# A minibinder on the C-terminal helix of an HPt domain

The surface covered by the binder ran along the C-terminal helix of an HPt domain-containing protein from Roseibaca ekhonensis and across a neighbouring turn between helices. The 90-residue minibinder met it mainly with its second and third helices.

Target sequence: MVGPEHQMALLEQVRADLRRCSEVFDTSLERAPADRELPLLCSAAHEVKGLAATIGASGLVDIAKQVERACTDQDATALSLLLPDIAQRTGLTAQSIADMVQAT

Starting binder: SKTEELFQKVLKSVPEEDRFEVRLAFMGLFMFLKKLIREAKESGTEEAKQKARDYLEKRHENLKQLYPDQAEELDELIDFIQKKVEEELS

Predicted complex (target, then binder):
């Protein structure tokens, strides 16, 4: 078990990485489905899956898996439905961690 | 406490797989709101008091957007927290 200062450093790294992934999802939402960069989306979803698993956010893990699958399958309809959800959930998680870090 | 009772009601109303994310959100909220209230008491300015109120309202709106099916439970909890905040700032 790591000490409190190492816990905050880990959480700040997770927050920063989740924010970066959230920006990838937000950028993709601004594009037409045909213009989306599926390898970039898949990479961001894969990273969110790992980060969410690290902190125990199983709902976020589940949505990240679905986005990965949709990218692999090149399923534009599924991505259009999933992207708003993963963007919002990733953003909420990042903001929750930011609040915790800023309170210290 | 009444706050804990209402929080448990929110948790029971969300799917089990979302409960950790909700716990994390409220942990951040309680920690940061406590800091904002402390700063408002130390400064005594209306700007600092309003910052705490605006923060709570913004988080309330964000949570209902993501968990619309739990809007009633969220309203009940957040409205009670807001009442406690006003008591602390009076």

The target's turn spanned I55 to L60, while its long helix presented both nonpolar side chains, such as L92 and M100, and charged ones, such as R89 and D99. All structures and binding effects described here were computed, and none is an experimental measurement. Every mutation was made in the binder, on the current lead, which at first was the starting design.

## R59M

R59, on the binder's third helix, formed a salt bridge with the target's D99 and lay against Q95. Predicted binding was weaker with methionine. The new side chain reached the target's L92, but that nonpolar contact apparently did not repay the lost charge pair.

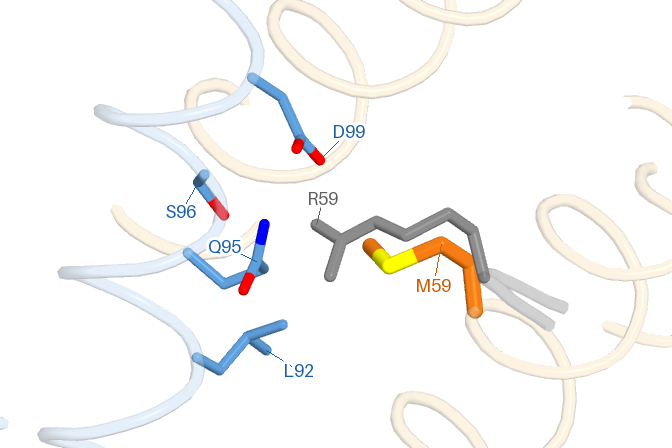
R59M beside target L92, Q95 and D99, with the old side chain in gray, the new one in orange and target residues in blue. Here and below, any dashes link polar atoms that lie close in one sampled model; the text goes by what most predictions agree on, which may be fewer bonds.

## A25M

A25, on the second helix, only grazed the target's S96. Methionine gave a predicted gain, and this mutant became the current lead. M25 packed against the target's L92, probably filling space that alanine left open. The binder's E21 also acquired a salt bridge with the target's R89, which may have contributed.

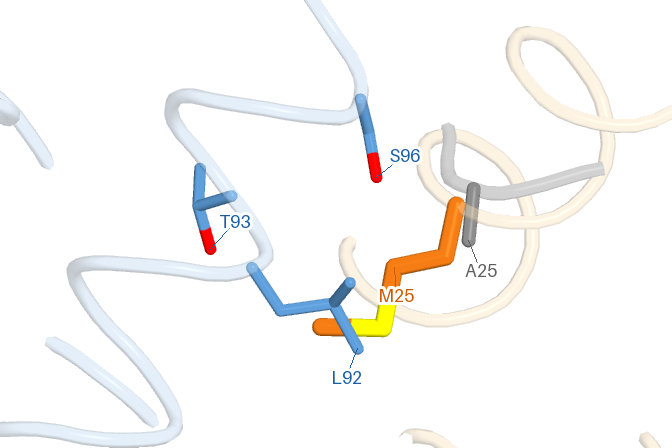
A25M with target L92, T93 and S96.

## L24F and F32M

On the second helix, L24 rested on the target's I97 and M100, and F32 on D99 and Q102. The double mutant underperformed badly in silico. M32 kept the same partners, while F24 added the target's I55 and S96. Binder residues 17, 20 and 35 each lost a contact, suggesting that the ring had nudged the helix out of position.

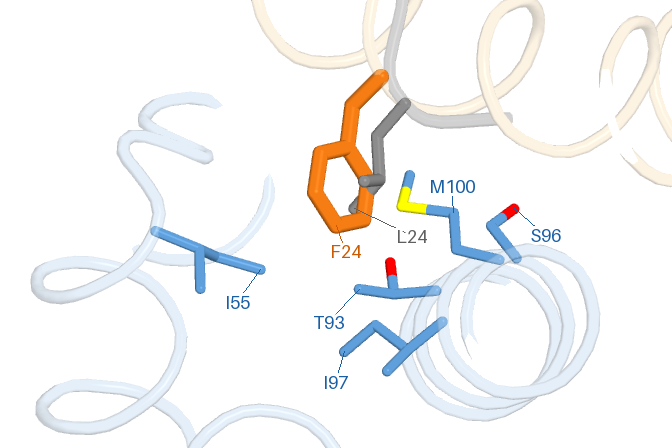
L24F among target I55, S96, I97 and M100.

## F32M

F32, lying over the target's D99 and Q102, was then mutated alone. Predicted binding was essentially unchanged, so the lead kept phenylalanine. Methionine covered the same residues, making an aromatic ring seem unnecessary here and pointing to L24F as the likely cause of the previous loss.

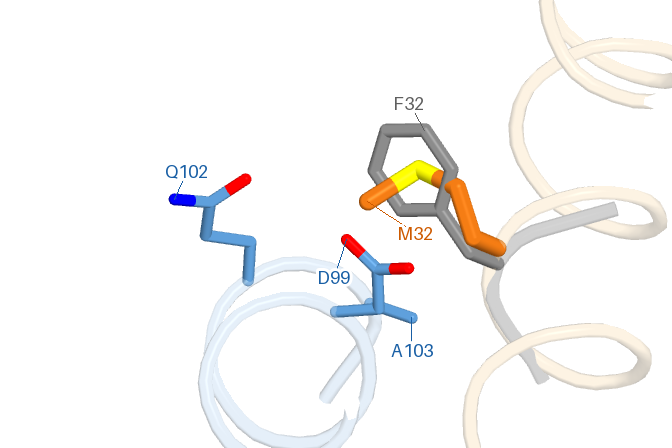
F32M next to target D99, Q102 and A103.

## M31R

M31, also on the second helix, sat on the target's M100 and A103. Arginine brought a large predicted loss. It merely brushed those residues, along with the target's M8 and T104, and its charged tip was probably a poor match for this nonpolar patch.

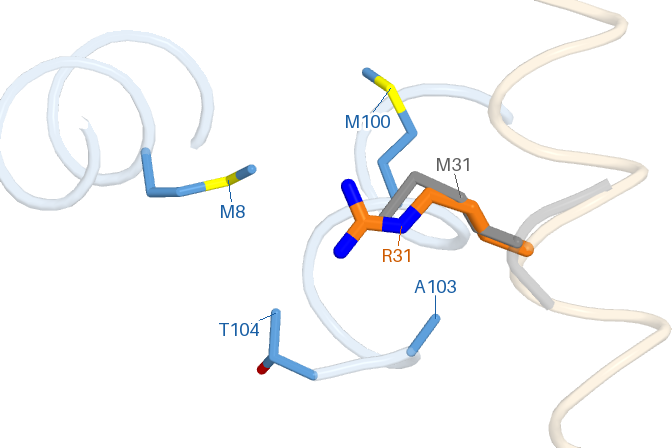
M31R near target M8, M100, A103 and T104.

## E21K and R59D

The binder's E21 nestled against the target's turn, hydrogen bonding to the backbone of G59 and L60 and pairing with R89. The binder's R59 paired with the target's D99. Reversing both charges made predicted binding far weaker, and no reliable docking arrangement emerged. Each reversal would put like charges together, although their separate costs could not be judged.

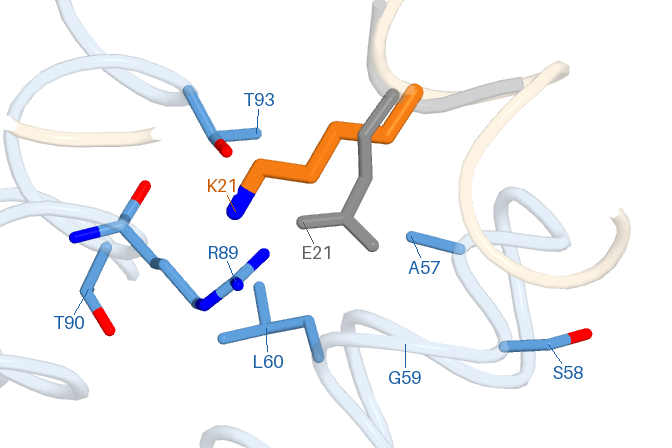
E21K, overlaid on the earlier design's pose, with target G59, L60 and R89.

## E21I

This time E21, with its bonds to the target's backbone and R89, was replaced on its own. The mutant underperformed in silico. Isoleucine touched the target's A57 and T93 but could make none of glutamate's polar bonds, which likely explained the loss. The binder's Y67 also lost its hydrogen bond to the target's R89.

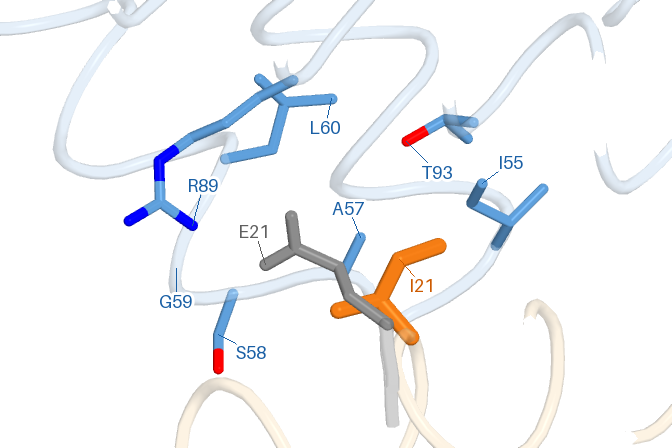
E21I with target A57, L60, R89 and T93.

## L24N and L63M

L24 packed against the target's I97 and M100, whereas L63, on the binder's third helix, scarcely reached L92. Together the mutations produced a large predicted loss, leaving the binder's placement uncertain. Burying a polar amide among nonpolar residues was a plausible cause, but L63M was never tested separately.

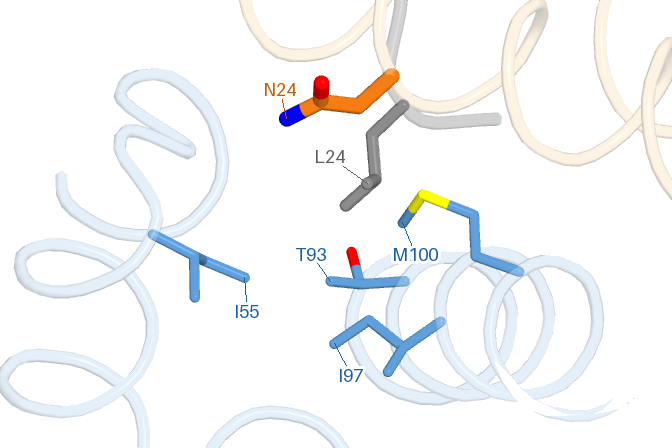
L24N beside target I55, I97 and M100.

## L24D and Y55K

Here the replacement of L24, over the target's I97 and M100, accompanied that of the third helix's Y55, which lay against the target's D99 and hydrogen bonded to it. Predicted binding was much weaker, again without a dependable model of the complex. Aspartate would be costly to bury, and removing the tyrosine may have compounded the damage.

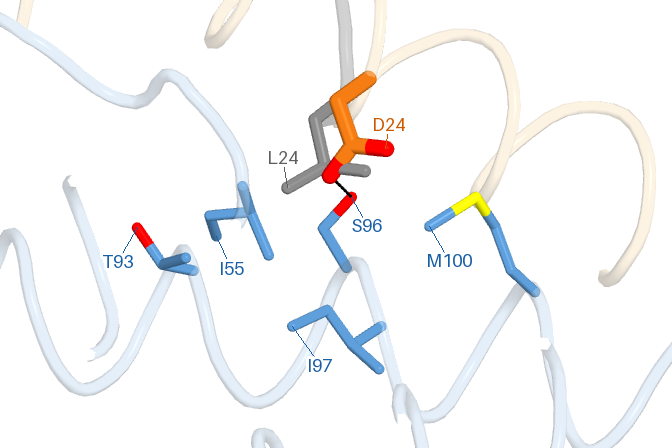
L24D among target I55, I97 and M100.

## E21Q and L66F

E21 linked the target's turn to R89, and the third helix's L66 lay across the target's Q88, R89 and L92. This pair fell far short of the current lead in silico. F66 retained leucine's partners, while Q21 was left with a hydrogen bond to the target's T93. Losing the carboxylate was a likely factor, though the bulkier ring could also have mattered.

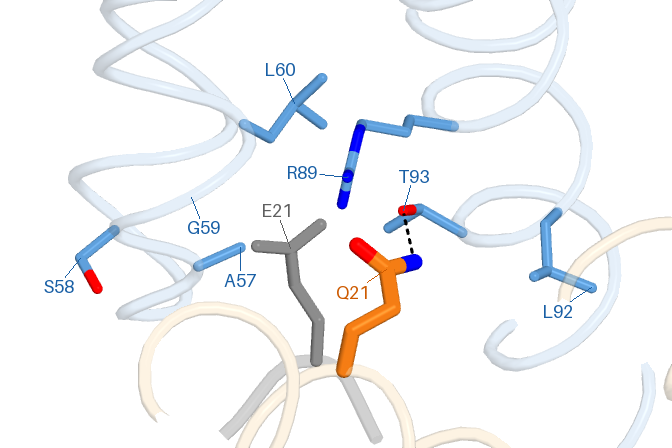
E21Q with target G59, L60, R89 and T93.

## E17A and F20I

Near the start of the second helix, E17 made a backbone hydrogen bond with the target's G59 but sat close to the like-charged D62. F20 covered the target's I55, G56 and A57. Predicted binding was stronger, and both mutations were carried forward. A17 kept the backbone bond and added one to the target's S58, while I20 rested on G56. Relief of charge repulsion or a better fit at the turn could have been responsible, and neither mutation could be credited alone.

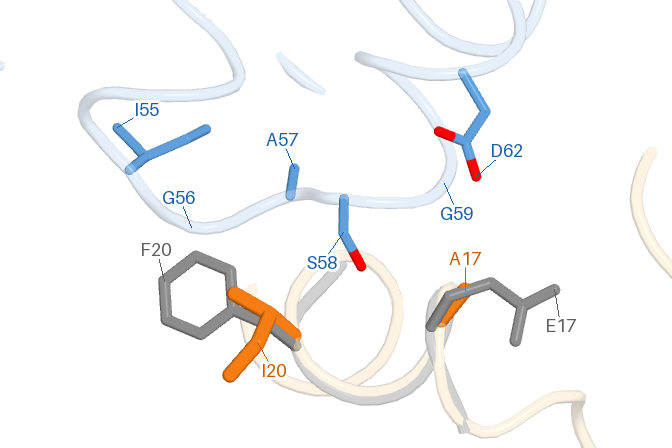
F20I and E17A beside target G56, S58, G59 and D62.

## E21Y and R59Y

The binder's E21 and R59 still formed salt bridges with the target's R89 and D99, respectively. Two tyrosines in their place caused a large predicted loss. Y21 contacted the target's I55 and A57 and hydrogen bonded to T93, while Y59 bonded to S96. These neutral contacts apparently could not replace the charge pairs, and the binder's D18 lost its bridge to R89 as well.

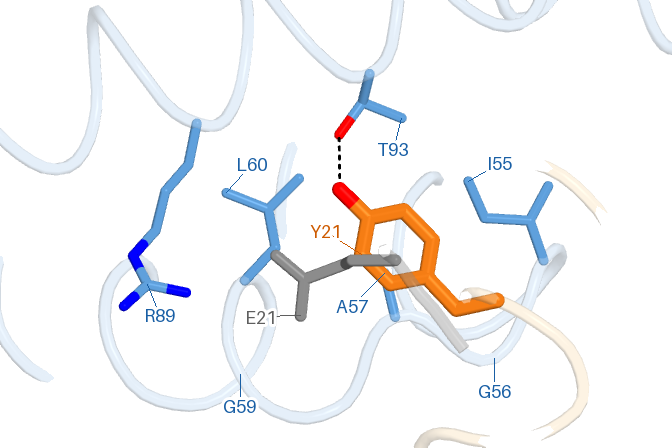
E21Y with target I55, A57, R89 and T93.

## L24I

L24 remained against the target's I97 and M100. Its isomer, isoleucine, outperformed it in silico and entered the current lead. I24 packed on the target's I55 instead. The branched shape may have fitted better near the turn, though the contacts alone did not explain the gain.

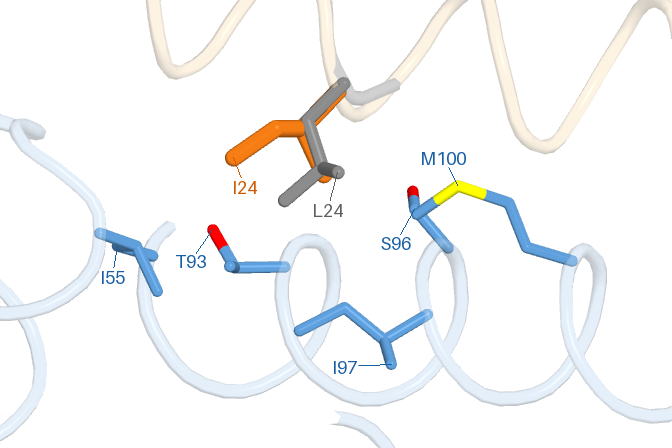
L24I among target I55, I97 and M100.

## I24L and F32K

The binder's I24 touched the target's I55, and F32 lay over D99 and Q102. Restoring leucine while introducing lysine led to a predicted loss. L24 returned to the target's M100, and K32 gained a salt bridge with D99 and a hydrogen bond to Q102. The reversion might have accounted for the result, so lysine's own effect stayed unresolved.

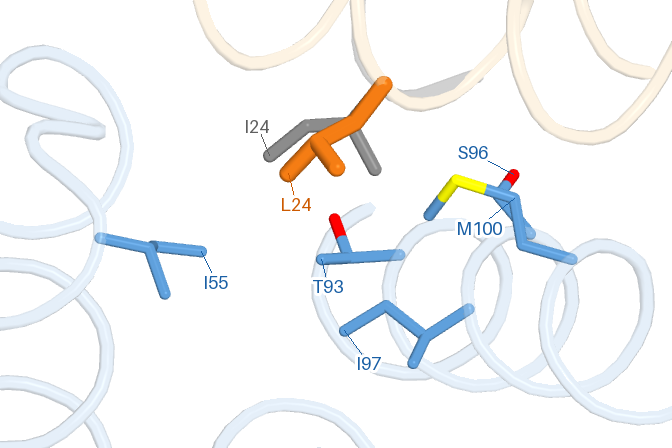
I24L with target I55, I97 and M100.

## D18W

D18, early in the second helix, formed a salt bridge with the target's R89. Tryptophan made no appreciable difference to predicted binding and was not kept. It spread over the target's G59, L60, I63 and R89, perhaps offsetting both the missing bridge and the binder's E21 losing its contacts with A57 and L60.

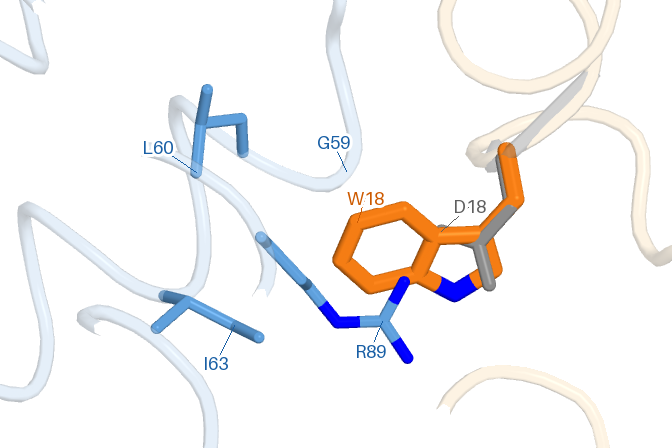
D18W against target G59, L60, I63 and R89.

## A17V

The binder's A17 hydrogen bonded through its backbone to the target's S58 and G59. Valine performed about equally in silico, so alanine stayed. V17 kept the bond to G59 and packed against that residue but lost the bond to S58, seemingly an even trade.

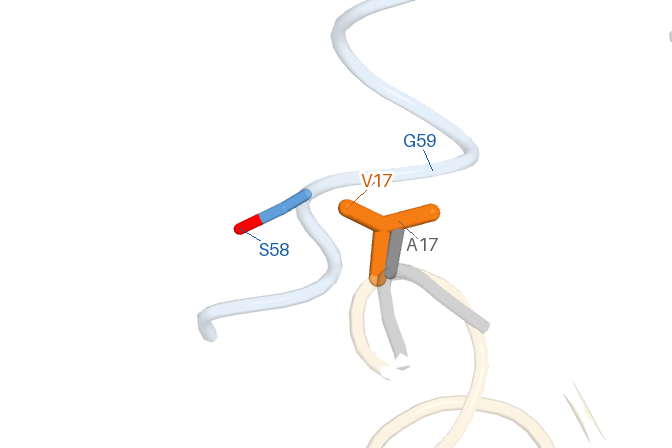
A17V beside target S58 and G59.

## The design with E17A, F20I, L24I and A25M

The best design carried these four mutations, all on the second helix. Its predicted binding was far stronger than that of the starting design, and its interface was modelled with confidence.

Final binder: SKTEELFQKVLKSVPEADRIEVRIMFMGLFMFLKKLIREAKESGTEEAKQKARDYLEKRHENLKQLYPDQAEELDELIDFIQKKVEEELS

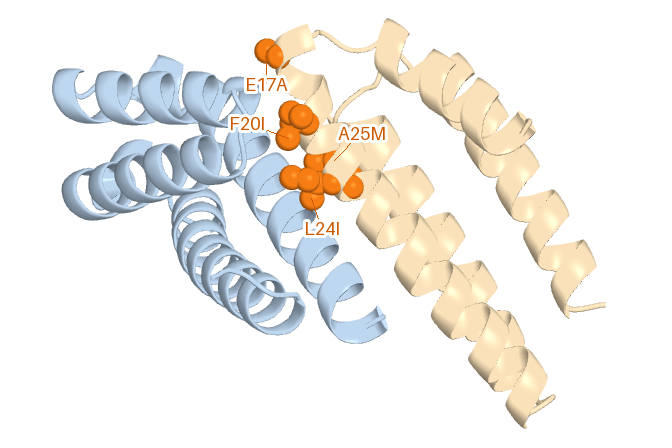
The final complex, with the target in pale blue, the binder in pale orange and the mutated side chains as orange spheres.

## What this target wanted from a binder

The predictions favored a nonpolar core on the binder's second helix: isoleucine at 24 against the target's I55, methionine at 25 on L92, and methionine at 31 on M100 and A103. Flanking charges mattered too, with the binder's E21 facing the target's R89 and turn backbone, and the binder's R59 facing D99. The binder's Y55 and L66 also lay in the interface but were never varied alone.

At the target's turn, the models preferred alanine at binder position 17 together with isoleucine at 20. They tolerated valine at 17, tryptophan at 18 and methionine at 32. They disfavored arginine at 31, every tested replacement of E21 or R59, and aromatic or polar side chains at 24, although those at 24 were only seen in double mutants.